# Tuning a minibinder against a YCII-related domain

The surface this 85-residue minibinder covers belongs to a YCII-related domain-containing protein from Agaricales. It is mostly helical, with a leucine and a proline set among polar side chains, next to a stretch rich in charged residues.

Target: MSSLARPSGKYLFYVHAPDRKEEGTFQKRLSVRPQHLELLKANVADGSVRVAGVMLTEESLHAAQEDRKMIGSTLIWEAESVEEVRKKIESDPYYQNDVWDKEKIVITPLMAATSIP

Starting binder: SKFLTPEQKALVQELAEKYKEQVKMIVAEGKREGDPAKARRNVLNLVADAVVGIKLSKEPPEVKEAFKADLRPVLQKMLDEAANQ

This is the structural model for those sequences.
Amino acid sequence: MSSLARPSGKYLFYVHAPDRKEEGTFQKRLSVRPQHLELLKANVADGSVRVAGVMLTEESLHAAQEDRKMIGSTLIWEAESVEEVRKKIESDPYYQNDVWDKEKIVITPLMAATSIP
Amino acid sequence: SKFLTPEQKALVQELAEKYKEQVKMIVAEGKREGDPAKARRNVLNLVADAVVGIKLSKEPPEVKEAFKADLRPVLQKMLDEAANQ
């Protein structure tokens, strides 16, 4: 029997945050992306974010970097509770600027089946 | 026309560096669509949105839109002056 707690005494949470499909959302994402990346860098450095990724269209797999279409964010957070993660998500520039579709954000406890960073 | 002040040049350089990846994506979109005017327009809108997002993040939408409307001609002039240097 293994504990769900990480060595830090915290838990893992999967975050799925699709972007809104409204016209102009991609432009809005680009306008606040540096602020989002600065926040993300800090949260990676303090151990709160274990994995972060941008979701892409399938067509983006074969595109040059500048042609990739970003359509959302996915993350693995290490935190004490889902409420802590939710507060962090709600403070993110993508949440605050209506890049993420707030009605479609999912935060779910995660039991890792493999090693994660 | 006027040349950019040192302060305006520093701001343009800071924004250009901070947003260089995003600008590349906007330019790539304009190339795919054969629409360089759209790319220029979207770069200007990117800068305006960035300024509002940094300086006016907590203001109501109508204040943000009014500020962007006032800012856009200034940014367009700065971009034109930079291109002529």
């Amino acid at each position: 029997m293994s504990s769900l707690a990480r060595p830090s005494g915290k838990y893992l949470f999967y975050v799925h945050a699709p972007d809104r499909k409204e016209e102009g959302t991609f432009q809005k994402r680009l306008s606040v992306r540096p602020q989002h990346l600065e926040l993300l860098k800090a949260n990676v450095a303090d151990g709160s974010v274990r994995v972060a990724g941008v979701m892409l269209t399938e067509e983006s797999l074969h595109a040059a970097q500048e042609d990739r279409k970003m359509i959302g964010s996915t993350l693995i957070w290490e935190a004490e509770s889902v409420e802590e993660v939710r507060k962090k998500i709600e403070s993110d520039p993508y949440y605050q600027n209506d890049v993420w579709d707030k009605e479609k954000i999912v935060i779910t406890p995660l039991m890792a089946a493999t090693s994660i960073p | 026309s006027k040349f950019l002040t040192p302060e305006q040049k520093a701001l343009v350089q800071e924004l250009a560096e901070k947003y260089k990846e995003q600008v590349k994506m906007i330019v790539a979109e304009g190339k795919r669509e054969g629409d360089p005017a759209k790319a220029r327009r979207n770069v200007l809108n990117l800068v305006a949105d960035a300024v509002v997002g940094i300086k006016l993040s907590k203001e109501p939408p109508e204040v943000k839109e009014a500020f962007k409307a006032d800012l856009r001609p200034v940014l367009q002039k700065m971009l034109d002056e930079a291109a002529n240097q």

All the structures and binding effects here come from computational prediction, with none measured in a lab. Each mutant is built on and compared with the working design, meaning the best binder so far. Substitutions always refer to the binder.

## The target's helical face and its charged flank

Introduced together, Y19->W and L46->Q are predicted to impair binding. Binder Y19 rests on target S31 and P34 and hydrogen-bonds to Q35 and the S31 backbone, while binder L46 lies against target L30 and S31. The mutant cannot be placed reliably, so its contacts are unknown, and the starting binder remains the working design.

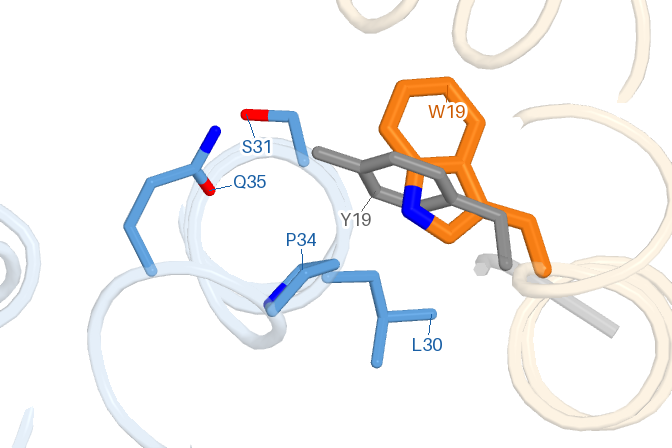
Y19->W beside target L30, S31, P34 and Q35, with the old side chain gray, the new one orange and target residues blue. Each close-up shows one of several predicted models, with close polar atoms joined by dashes; the text counts only contacts that most of the models share.

Swap in A28->I, N42->D and I54->R, and you get a weaker predicted binder. The original residues meet target E66, Q27 and, faintly, Q35, respectively. Added bulk or either new charge could be responsible.

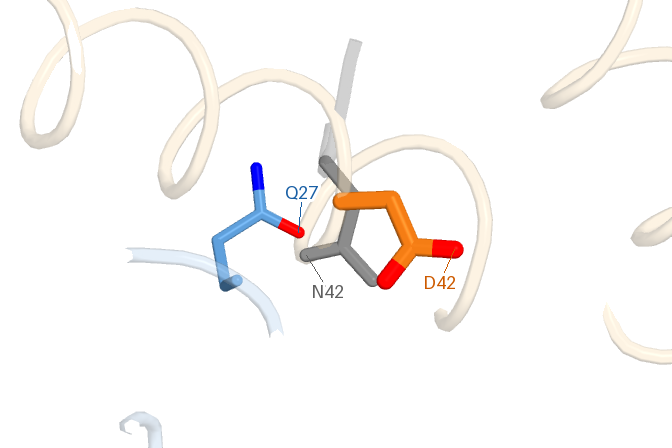
N42->D near target Q27, overlaid on the earlier pose.

The K24->R and R32->M changes hurt modelled binding. Binder K24 only grazes target E66, but binder R32 forms a salt bridge with target D67. Methionine cannot do that, which makes it a suspect.

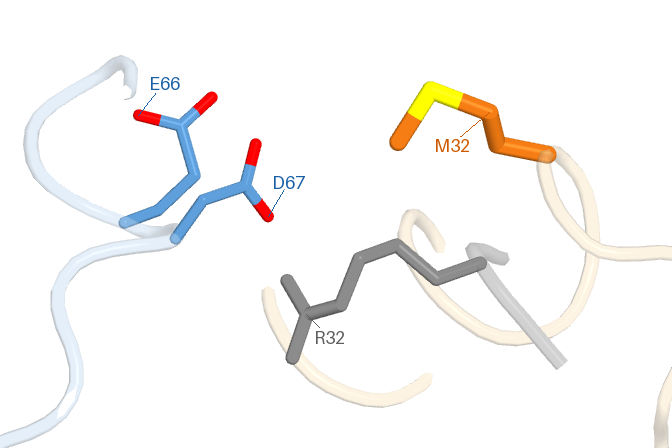
R32->M near target E66 and D67, overlaid on the earlier pose.

The verdict on M25->S with L46->G is reduced predicted binding. Both original side chains cover target L30, and the methionine also reaches target E66 and M70. Such small replacements probably give up nonpolar packing, and glycine may loosen the binder's second helix.

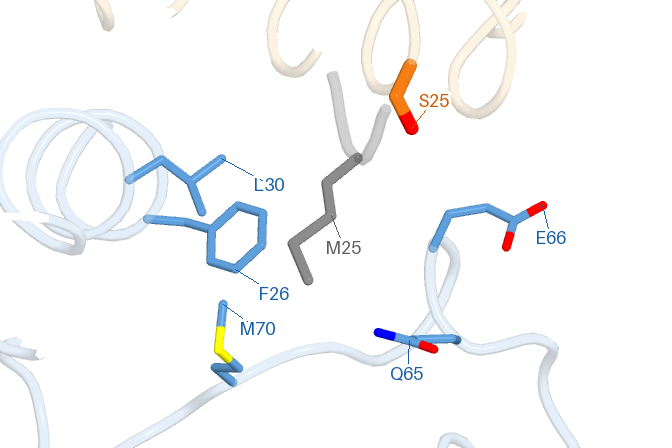
M25->S near target L30, E66 and M70, overlaid on the earlier pose.

## Around target L30, S31 and P34

Introduced alone, L46->W is predicted to impair binding. Leucine fits against target L30 and S31, whereas the tryptophan mutant has no dependable placement. Being hydrophobic is apparently not enough, and the ring may be the wrong shape.

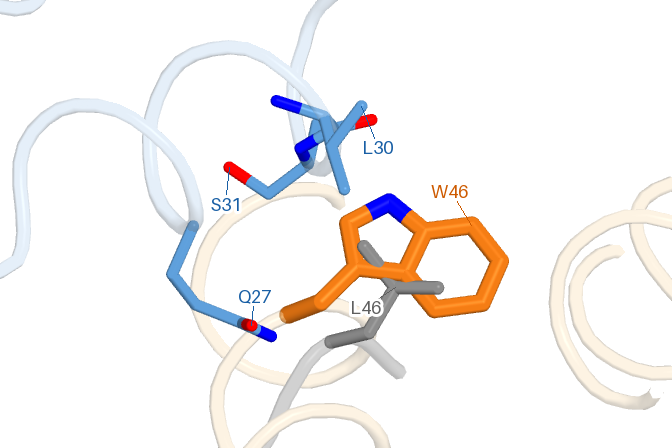
L46->W near target Q27, L30 and S31, overlaid on the earlier pose.

Swap in Y19->F, Q22->R and R32->P, and the binder is expected to end up weaker. Phenylalanine lacks tyrosine's hydrogen-bonding hydroxyl, arginine brings positive charge near target R33, and proline cannot bridge to target D67 and may distort the helix. These possible costs cannot be separated here.

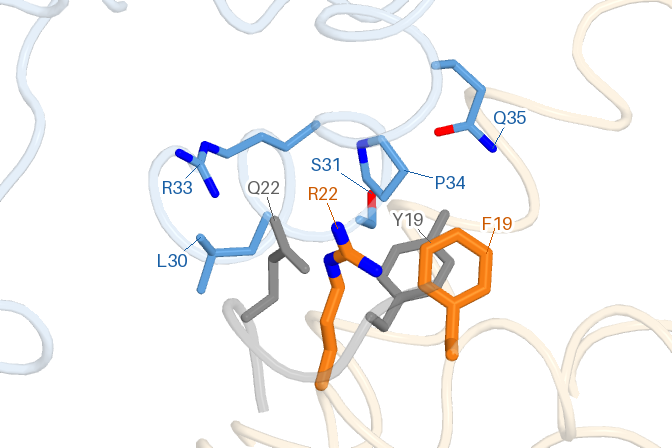
Y19->F and Q22->R near target S31, R33, P34 and Q35, overlaid on the earlier pose.

The Y19->M change hurts predicted binding by itself. Methionine offers neither a flat ring for target P34 nor a hydroxyl for target S31 and Q35, so one or both features probably matter.

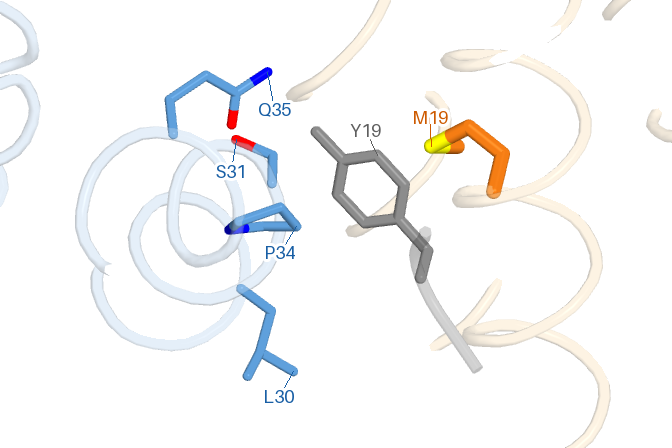
Y19->M near target S31, P34 and Q35, overlaid on the earlier pose.

For Y19->F with L46->K, the computed verdict is reduced binding. The ring survives without its hydroxyl, while a charged side chain replaces the leucine beside target L30. Either could account for the result.

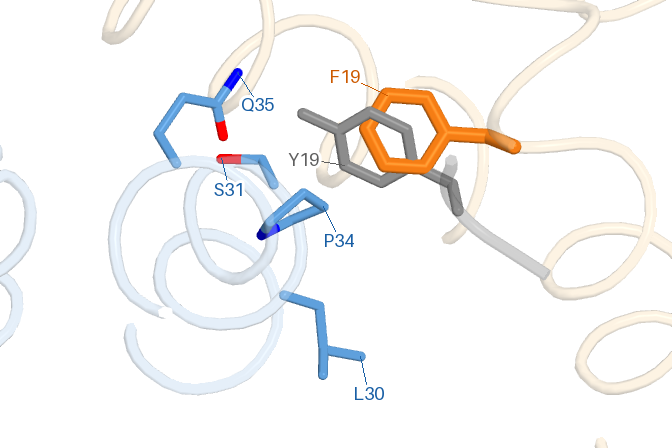
Y19->F near target S31, P34 and Q35, overlaid on the earlier pose.

Put into this binder, K18->L, V23->I and L46->W impair modelled binding. Binder K18 leans on target P34, and binder V23 has no consistent partner. The tryptophan was already unfavorable alone, so this says little about the other two.

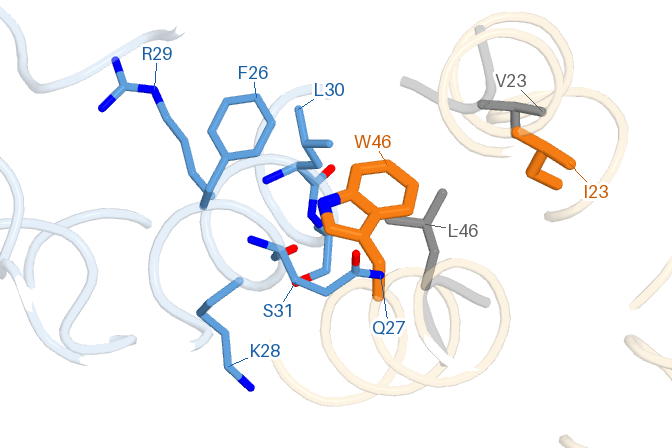
L46->W and V23->I near target Q27, L30 and S31, overlaid on the earlier pose.

Bring in K18->F, E21->Y and Q22->V, and the predicted binder is weaker. The original trio lines target L30, R33 and P34. Removing the charge that pairs binder E21 with target R33 is one plausible cost, and valine's poor fit in helices is another.

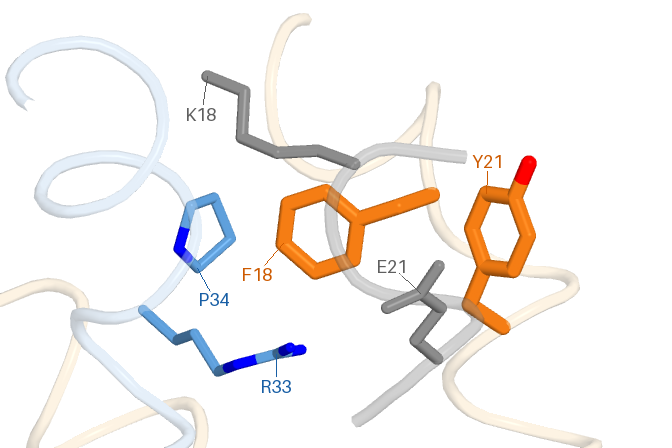
E21->Y and K18->F near target R33 and P34, overlaid on the earlier pose.

The Y19->K and L46->R changes hurt computed binding. Both put flexible, positive side chains where a ring and a leucine covered target L30, S31 and P34. Burying those charges would probably be costly.

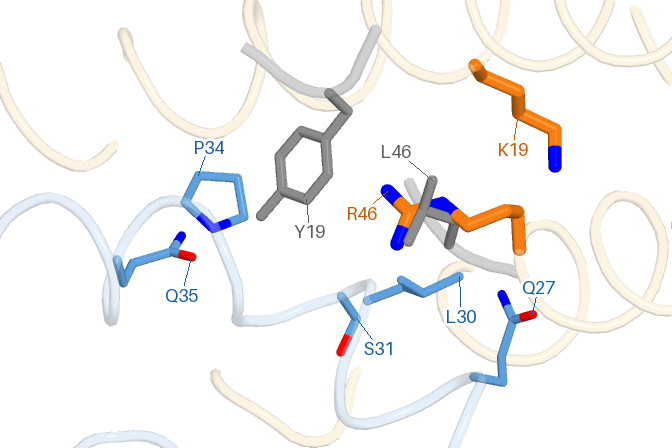
Y19->K and L46->R near target L30, S31 and P34, overlaid on the earlier pose.

The verdict on Q22->L is reduced predicted binding. Binder Q22 nestles among target L30, R33 and P34. Leucine is similar in size but entirely nonpolar, so a polar tip may matter beside the arginine, though there is no trustworthy mutant structure to confirm it.

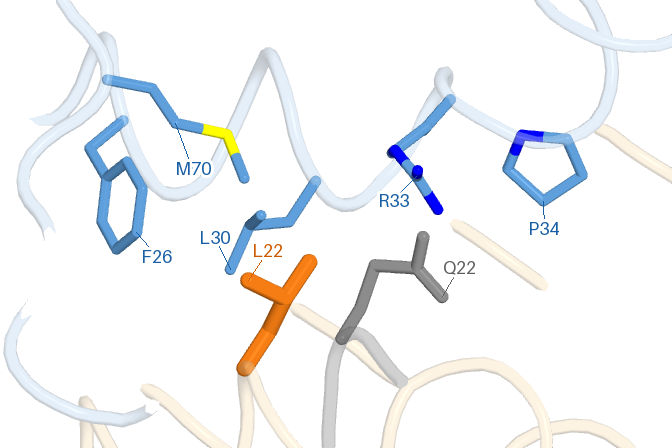
Q22->L beside target L30, R33 and P34.

Introduced as a pair, I26->W and A28->Q are expected to impair binding. The original residues sit against target L30 and E66, respectively, and larger ones may crowd them. The starting binder is still the working design.

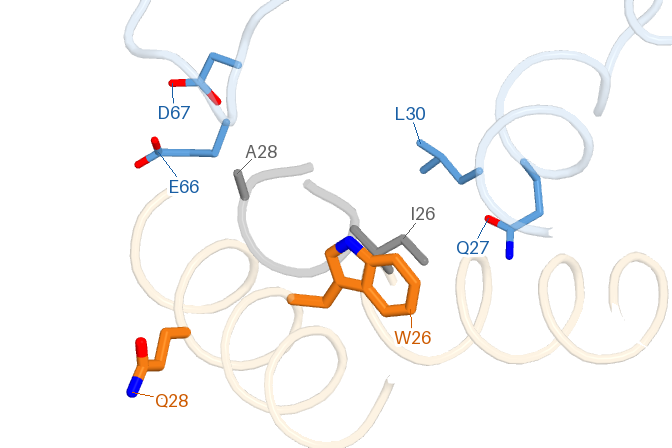
I26->W and A28->Q near target Q27, L30, E66 and D67, overlaid on the earlier pose.

## Both binder helices along target Q27 to Q35

Swap in V47->A and the binder is predicted to end up stronger. Neither valine nor alanine touches the target consistently here. Elsewhere, binder N42 and D49 gain hydrogen bonds to target Q27 and S31, respectively, while binder L46 leaves target L30. The effect looks indirect: a smaller, helix-friendly residue may let the second helix settle differently. V47->A joins the working design.

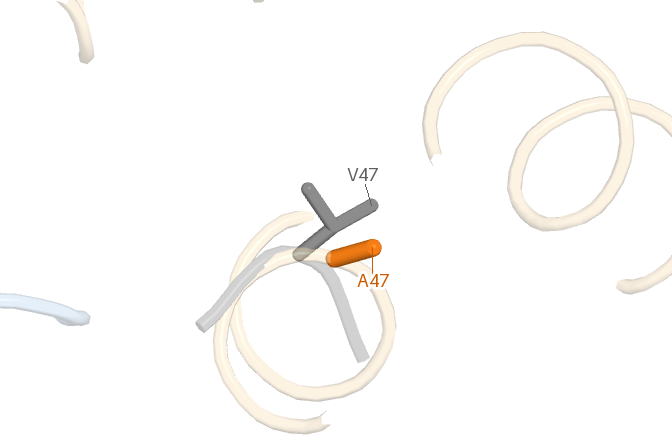
V47->A, with no target residue close enough to be drawn.

The I26->N change hurts predicted binding badly. Binder I26 only brushes target Q27 and L30 in the working design, so its contacts do not explain so large a drop. Perhaps it supports hydrophobic packing that asparagine cannot. Isoleucine stays.

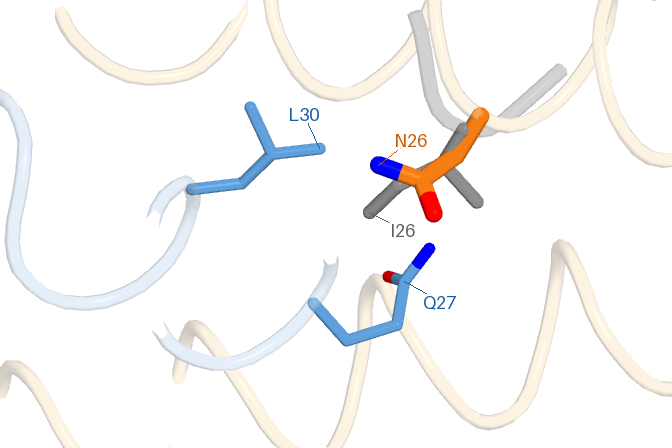
I26->N near target Q27 and L30, overlaid on the earlier pose.

The verdict on L15->Q, E33->T and V43->F is greatly improved predicted binding. None of the old residues had a steady hold on the target. Now binder F43 lies against target L30 and S31, with a backbone hydrogen bond to the serine. Binder Q15 just grazes target Q35, and binder T33 still has no regular partner.

Further along, binder K18 and I26 gain packing against target P34 and Q27, respectively, and binder E29 forms a salt bridge with target K69. The binder gives up A28's contact with target E66, R32's bridge to target D67 and N42's hydrogen bond to target Q27. The new ring is a tempting explanation, but no mutant isolates it. All three substitutions carry forward.

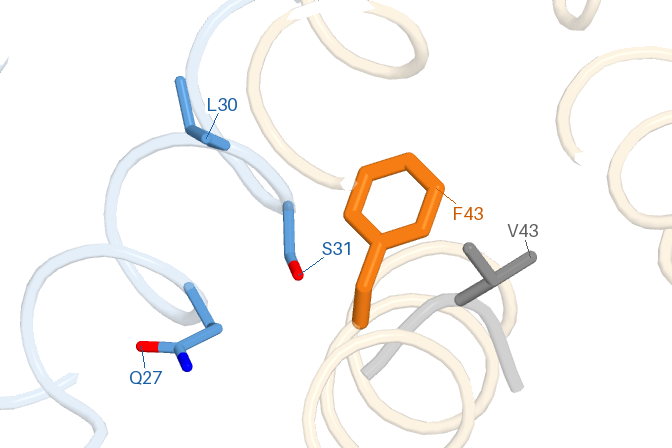
V43->F beside target Q27, L30 and S31, with the old binder overlaid on the new pose.

Added to this binder, Q22->Y and I54->A improve modelled binding. Tyrosine keeps glutamine's contacts with target L30, R33 and P34 and adds a hydrogen bond to that arginine. This fits the idea that leucine lacked a polar tip, although the background differs and the two substitutions share the result. Alanine scarcely reaches target Q35, where isoleucine had rested.

Binder A39 and N42 now settle against target Q27, and binder L46 against target N97. Meanwhile, binder Y19 loses its hydrogen bond to target Q35, and binder E21 loses its links to target R33 and Q65. Both substitutions are kept.

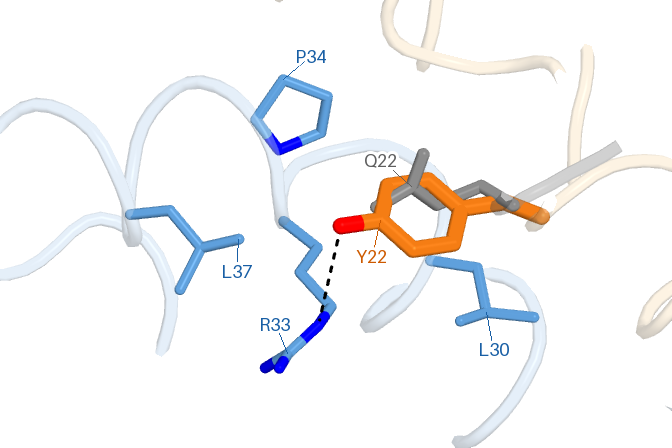
Q22->Y beside target L30, R33, P34 and L37.

## What this surface wants from a binder

The best design overall carries L15->Q, Q22->Y, E33->T, V43->F, V47->A and I54->A. It is predicted to bind far better than the start, with a confidently modelled interface.

Final binder: SKFLTPEQKALVQEQAEKYKEYVKMIVAEGKRTGDPAKARRNFLNLAADAVVGAKLSKEPPEVKEAFKADLRPVLQKMLDEAANQ

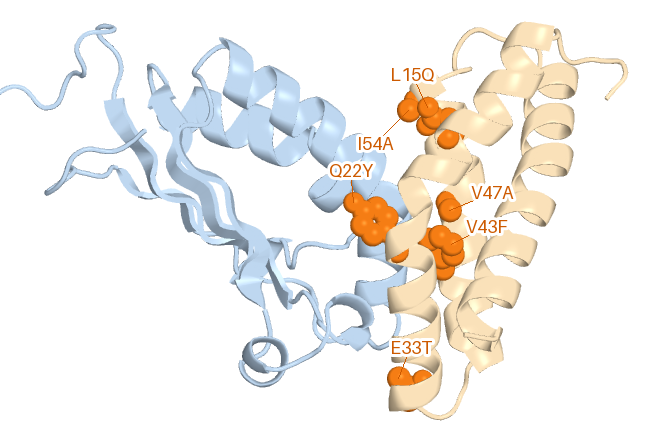
The whole final complex, with the target pale blue, the binder pale orange and side chains that differ from the start as orange spheres.

The predictions favor hydrophobic and aromatic cover over target L30, S31 and P34. On the binder, that means M25, I26 and F43 around the target's leucine, plus tyrosines at 19 and 22, whose rings pack while their hydroxyls can bond to the target's S31 backbone and R33. They also favor leucine at binder position 46 and a small residue at 47. The support for F43 and Y22 comes only from combined substitutions.

At the rim, the favored model pairs binder E29, K38 and K55 with target K69, E23 and E38, respectively. Individual salt bridges look negotiable, since some disappear as predicted binding improves.

The clearest things to avoid in the binder, each disfavored on its own, are methionine at 19, leucine at 22, tryptophan at 46 and especially asparagine at 26. Combined mutants also argue, less directly, against positive charges at 19 and 46 and against shrinking M25 and L46.